# Substitutions in a minibinder against Ferrovum ATP synthase subunit delta

Target, ATP synthase subunit delta from Ferrovum: MAEITTIARPYAEALFRRAQETGKAAQWSEHLAWLTSLVENEQFAGVISDPRLTREQLVQFILGLSGTPLDSEAQNLLIILAENHRLGALPAIARQYEGLRHEHEGILDAQITSAYPLNEGQVQQLMSRLEKRLGKEVRVHVVVDSALLGGISITIGDRVIDGSVRARLEQMAVALKH

Starting minibinder, 65 residues: SNEGLTPEEKEENRMAAEHLMRAAIIIIYQLYWKMKSPSDTDAEVEAVIDRALKELARYLKEDEG

Co-folded model of the target and the binder:
Amino acid sequence: MAEITTIARPYAEALFRRAQETGKAAQWSEHLAWLTSLVENEQFAGVISDPRLTREQLVQFILGLSGTPLDSEAQNLLIILAENHRLGALPAIARQYEGLRHEHEGILDAQITSAYPLNEGQVQQLMSRLEKRLGKEVRVHVVVDSALLGGISITIGDRVIDGSVRARLEQMAVALKH
Amino acid sequence: SNEGLTPEEKEENRMAAEHLMRAAIIIIYQLYWKMKSPSDTDAEVEAVIDRALKELARYLKEDEG
Repeated sequence: MAEITTIARPYAEALFRRAQETGKAAQWSEHLAWLTSLVENEQFAGVISDPRLTREQLVQFILGLSGTPLDSEAQNLLIILAENHRLGALPAIARQYEGLRHEHEGILDAQITSAYPLNEGQVQQLMSRLEKRLGKEVRVHVVVDSALLGGISITIGDRVIDGSVRARLEQMAVALKH
Repeated sequence: SNEGLTPEEKEENRMAAEHLMRAAIIIIYQLYWKMKSPSDTDAEVEAVIDRALKELARYLKEDEG
């Protein structure tokens, strides 16, 4: 138990560092949750211990179970863990990864600049969608700027949220006003 | 190819493949129904299961080649 936690730490730290570098922290949380559920499955325990399977066959078996394809970095993690006989460390890796993610993620301040006043319901919808997309708690500050043509701009830190979300939110805000 | 394998080795490989397929089907159903959220419909879970089973079949065919 203490040894599994110690073994897991360098993997969790490397994964979180890579997730930050690539902007994929939420995606890695999803990958690790799926892998944890798999590793904790009793039927899978029989497969992982089967002496007839090579480590390569075990990795291919795991990849074949996913209804949502794992990306190449997740596949590389599985290969490394299988080669080192450390697939059983995945639940500990996942827990430590989530701890690192929570330590480095704070409450995000989002400024919504809108051509139109937004009512409390509209603000709550925007906050909820931002929280789901970003995987973080979000505080929303609304500024009305009538010089803004045609809508809503959302800024978090120094970044602007993509236009497809912005356009959908703009249509919803206009429709609700009437 | 299997040409370098004894009949005993070929049968052992066939039995292992059948065991893996049965295990994979059970795991896919158990895992995705366990992971169902209250917001998921049964149809959405079945679609994920169907996708997983199709991907499994693809990997098994690659092992045959």

The target site was largely helical. It combined nonpolar residues (including Trp34, Phe44, Leu53, Phe61 and Leu65), polar ones (including Ser37, Asn41, Gln43 and Gln60), and a helix end running from Leu63 into a loop at Gly67. Every structure and binding outcome described here was computed rather than measured.

Each variant was built on and compared with the baseline, the best design up to that point. The first baseline was the starting design, which could not be placed reliably on the target.

## 1. Ala24Val + Ile27Met

Ala24Val + Ile27Met, both in binder helix 1, was disfavored by the calculation. Neither design had a dependable binding geometry, so contacts could not explain the difference.

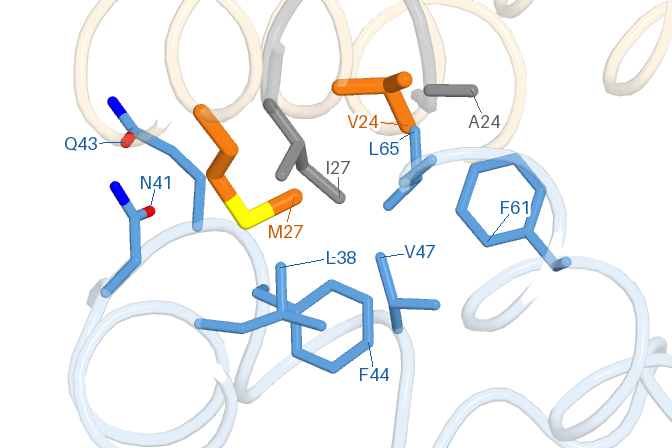
Ala24Val + Ile27Met, with old side chains in gray, new ones in orange and target residues, including Gln43, Phe44 and Phe61, in blue. Dashes in these pictures mark polar contacts in a single prediction; the text counts only contacts that most of the models share.

## 2. Tyr32Phe + Ala52Ile

Tyr32Phe + Ala52Ile underperformed in silico. It removed a hydroxyl from binder helix 1 and added bulk to helix 2, but placement remained uncertain and the two effects could not be separated.

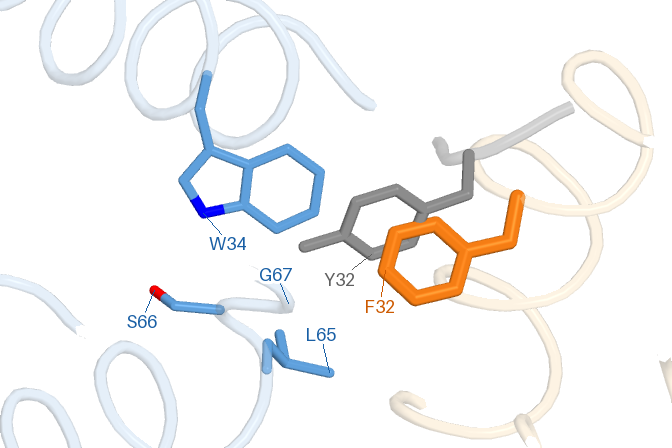
Tyr32Phe beside target Trp34, Leu65 and Gly67.

## 3. Leu31Val

Leu31Val, in helix 1, was strongly favored and became the baseline. The binder now adopted a defined position, with its Val31 resting against target Ser37. The shorter side chain may have fitted where leucine was too bulky, letting the helix settle onto the site.

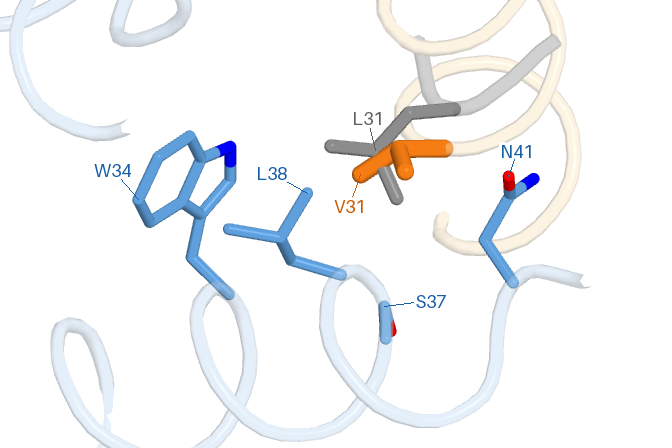
Leu31Val with target Trp34, Ser37, Leu38 and Asn41.

## 4. Ile26Lys + Ile28Leu

Ile26Lys + Ile28Leu, in helix 1, was predicted to be very harmful. Like the isoleucines, the new residues lay against target Gln43 and Leu65, respectively, and binder Leu56 even gained contact with target Phe61 and Gly64. The contacts did not explain the loss, which could reflect the added charge, the altered branching or both.

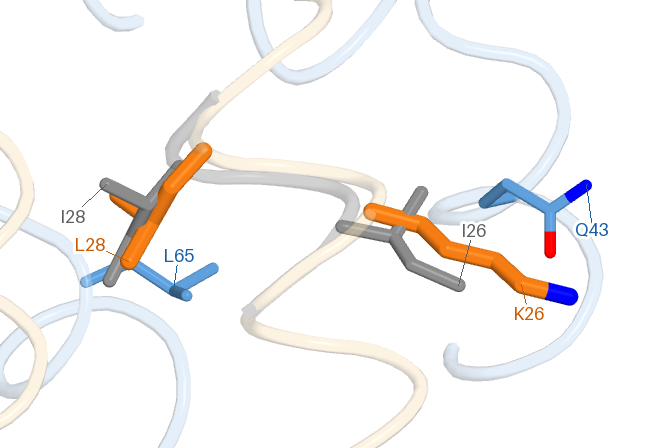
Ile26Lys + Ile28Leu with target Gln43 and Leu65.

## 5. Tyr32Trp

The calculation strongly disfavored Tyr32Trp in helix 1. Tyrosine had packed against target Trp34 and hydrogen-bonded to both that residue and the backbone of target Gly67. Tryptophan kept only the packing, suggesting that this position needed a well-placed hydroxyl as well as an aromatic ring.

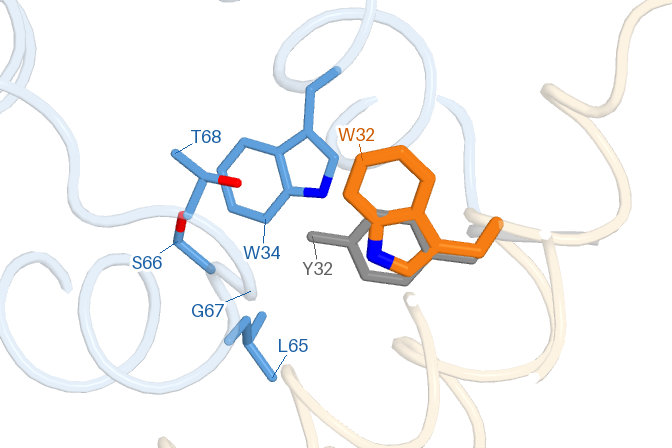
Tyr32Trp near target Trp34 and Leu65 through Thr68.

## 6. Ile28Phe + Tyr32Val

Ile28Phe + Tyr32Val underperformed by a wide margin in silico. The binder lost its defined position, in which its Ile28 had met target Leu65 and its Tyr32 had bridged target Trp34 and Gly67. Valine cannot make tyrosine's hydrogen bonds, and phenylalanine may have crowded the interface, but neither effect was isolated.

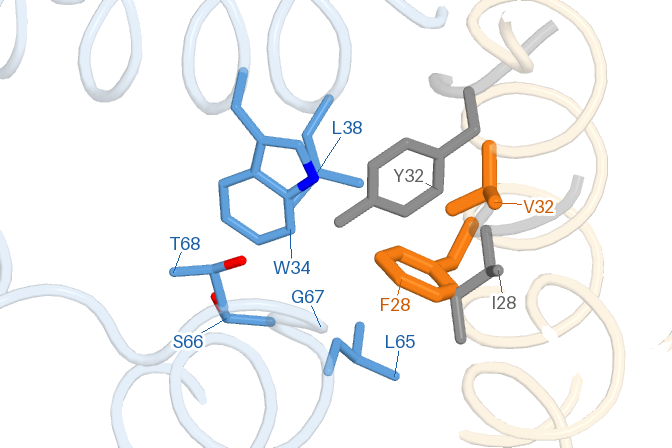
Ile28Phe + Tyr32Val with target Trp34, Leu38, Leu65 and Gly67.

## 7. Ala16Met + Leu56Thr

Ala16Met + Leu56Thr was predicted to be helpful and joined Leu31Val in the baseline. In binder helix 1, Ala16 had only grazed target Arg52, whereas the longer methionine lay against target Arg52 and Leu53. In helix 2, threonine replaced leucine's marginal contact with target Gly64 by hydrogen bonds from its own backbone and side chain to the glycine backbone.

Binder Tyr32 also gained a hydrogen bond to the target Leu65 backbone, and binder Val48 met target Gly67. Either substitution, or both, could have supplied the benefit.

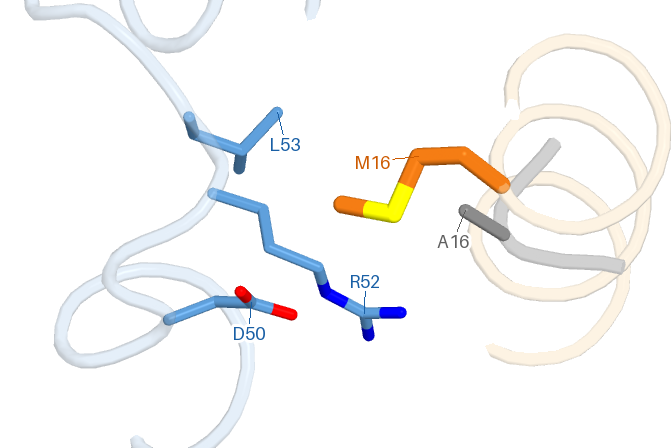
Ala16Met beside target Asp50, Arg52 and Leu53.

## 8. Glu55Leu

Glu55Leu, in helix 2, was heavily disfavored by the calculation. Glutamate had rested against target Gly64, but with leucine no reliable complex emerged. A purely nonpolar side chain may be poorly suited to the exposed backbone groups at this target helix end.

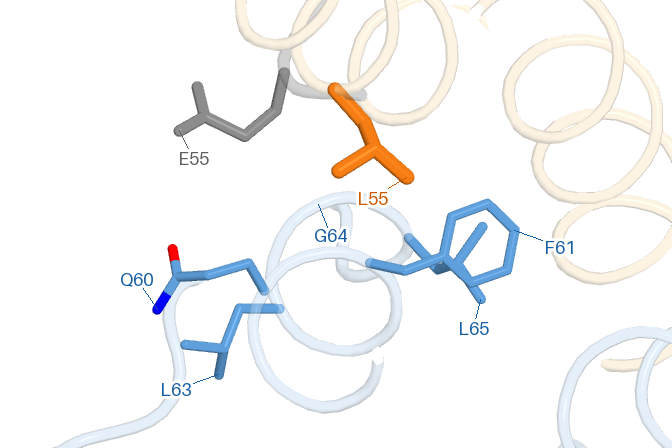
Glu55Leu superimposed on the baseline pose, with target Gln60, Leu63 and Gly64.

## 9. Ile28Lys + Tyr32Gln

Ile28Lys + Tyr32Gln was predicted to be severely harmful. The binder could no longer be placed with confidence. Lysine put a charge where isoleucine had covered target Leu65, while glutamine probably lacked the reach and ring surface that tyrosine offered target Trp34 and the nearby backbone. Either could have been responsible.

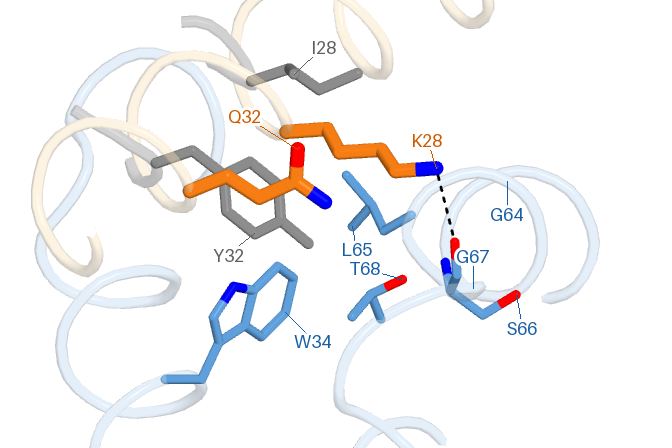
Ile28Lys + Tyr32Gln with target Trp34 and Gly64 through Thr68.

## 10. Ile28Lys + Glu55Leu

In silico, Ile28Lys + Glu55Leu greatly underperformed the baseline. Packing against target Leu65 and Gly64 gave way to an uncertain binding geometry. Glu55Leu alone had already had that effect, so the pair revealed little about the lysine.

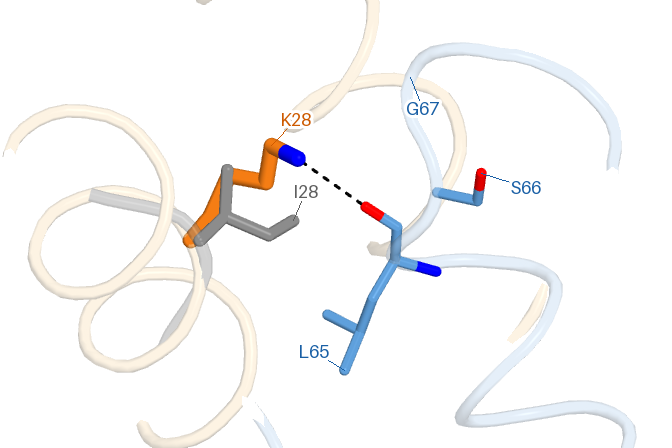
Ile28Lys near target Leu65, Ser66 and Gly67.

## 11. Ile27Met + Tyr32Val

The calculation sharply disfavored Ile27Met + Tyr32Val. Binder Ile27 had nestled among target Asn41, Gln43, Phe44 and Phe61, whereas the variant had no settled position. Methionine may have filled that space less well, and valine lacked tyrosine's hydrogen bonding. Both had appeared in earlier disfavored pairs, though neither was tested alone.

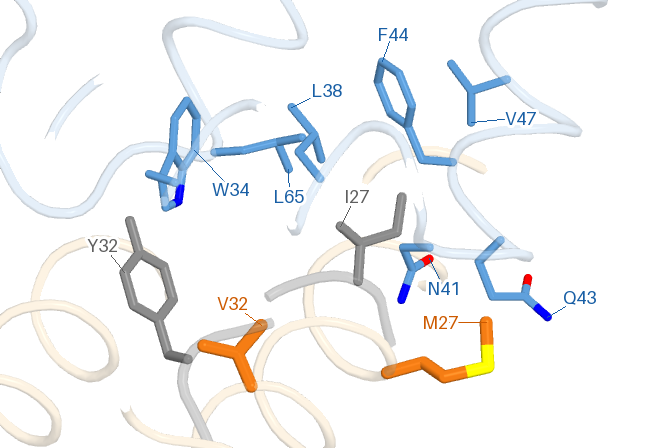
Ile27Met + Tyr32Val overlaid on the baseline pose, with target Trp34, Asn41, Gln43 and Phe44.

## 12. Ile26Lys + Ile27Pro

Ile26Lys + Ile27Pro was predicted to be highly harmful. Both isoleucines had contacted the patch around target Gln43, and the variant gave no trustworthy arrangement. Proline lacks the backbone amide hydrogen that a helix uses and may have distorted helix 1, although the lysine could also have contributed.

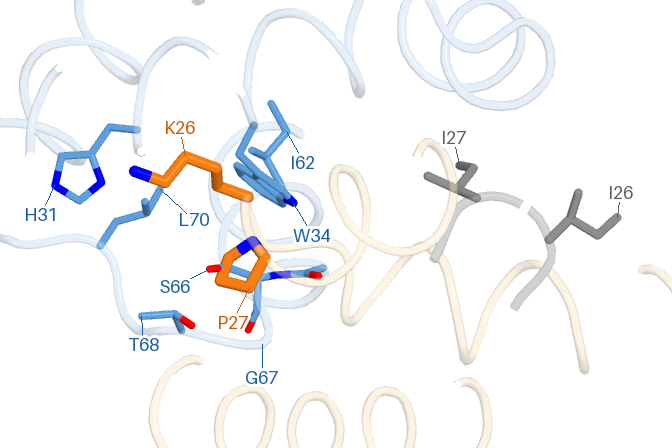
Ile26Lys + Ile27Pro superimposed on the baseline pose, with target His31, Trp34, Ile62 and Leu65.

## 13. Ser37Lys + Glu55Asn

Ser37Lys + Glu55Asn outperformed the baseline in silico, and both substitutions were carried forward. Binder position 37, in a loop, made no consistent target contact before or after. Binder Asn55 kept glutamate's packing against target Gly64 and added hydrogen bonds to the backbones of target Leu63 and Gly64, while binder Tyr32 lost its bond to target Leu65.

Unlike glutamate, asparagine can donate hydrogen bonds to the free carbonyls at a helix end. This was a plausible source of the gain, but the lysine's share was unknown.

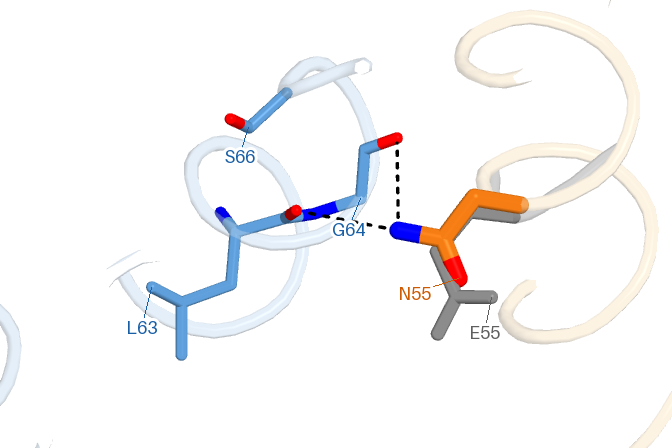
Glu55Asn with target Leu63, Gly64 and Ser66.

## 14. Ile27Thr

Ile27Thr was disfavored by the calculation. Isoleucine had packed against target Gln43, Phe44 and Phe61, whereas threonine only brushed target Leu38, Asn41, Gln43, Phe44 and Leu65. Binder Met16 regained a lapsed contact with target Leu53, but binder Asn55 lost its hydrogen bonds to the target backbone. Threonine was probably too small and polar for this partly aromatic patch.

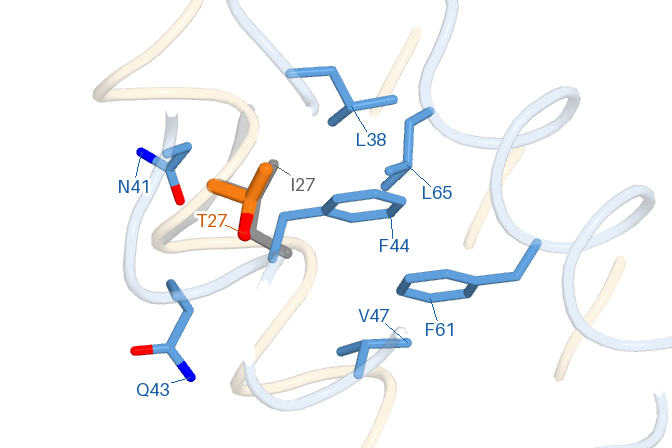
Ile27Thr among target Asn41, Gln43, Phe44 and Phe61.

## 15. Tyr59Ile + Glu64Tyr

Tyr59Ile + Glu64Tyr, in helix 2, was predicted to be helpful and was retained. Binder Tyr59 had contacted target Gln60, Leu63 and Gly64, of which isoleucine kept only Gln60. Binder Glu64 had no regular partner, while its replacement lightly touched target Leu53 and Gln57. Binder Met16 again recovered its packing against target Leu53. These mixed changes did not clearly explain the gain or assign it to either substitution.

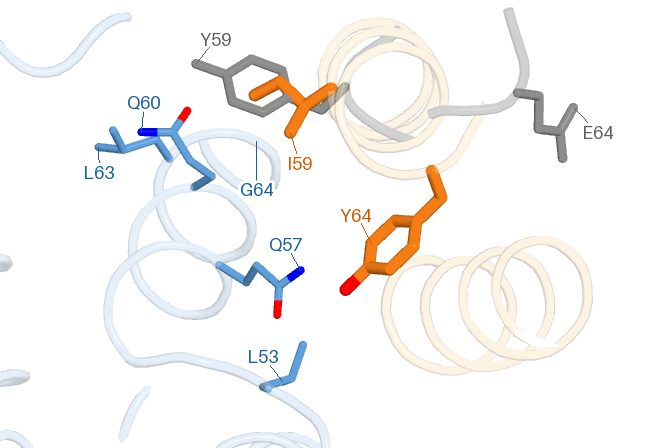
Tyr59Ile + Glu64Tyr with target Leu53, Gln57, Gln60, Leu63 and Gly64.

## Final design

Variant 15 ranked highest, far outperforming the starting design in silico, and its interface was predicted with confidence. It carried Ala16Met + Leu31Val + Ser37Lys + Glu55Asn + Leu56Thr + Tyr59Ile + Glu64Tyr.

Final sequence: SNEGLTPEEKEENRMMAEHLMRAAIIIIYQVYWKMKKPSDTDAEVEAVIDRALKNTARILKEDYG

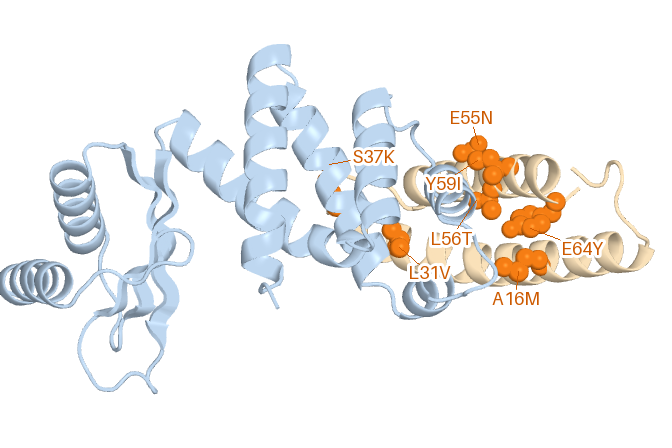
The final complex, with the target in pale blue, the binder in pale orange and side chains that differ from the start as orange spheres.

## What the target wants from a binder

The predictions favored a mostly nonpolar face on binder helix 1. Its Met16, Leu20 and Ala24 together covered target Leu53 and Phe61, its Ile26 met target Gln43, and its Ile28 met target Leu65. Binder Met35 lay against target Ala33, Trp34 and Ser37, and binder Gln30 hydrogen-bonded to target Asn41. Single substitutions gave the clearest preferences: compact valine at binder position 31 against target Ser37, hydrophobic isoleucine at 27 against target Phe44 and Phe61, and tyrosine at 32 to bridge target Trp34 and Gly67.

On helix 2, the favored design offered hydrogen-bond donors (Arg51, Asn55 and Thr56) to the target backbone at Leu63, Gly64 and Gly67, with binder Ile59 against target Gln60.

The calculations argued against leucine at binder position 31 or 55, threonine at 27 and tryptophan at 32. On the weaker evidence of paired substitutions, they also disfavored lysine at 26 or 28, leucine or phenylalanine at 28, methionine or proline at 27, and every other replacement tried for Tyr32.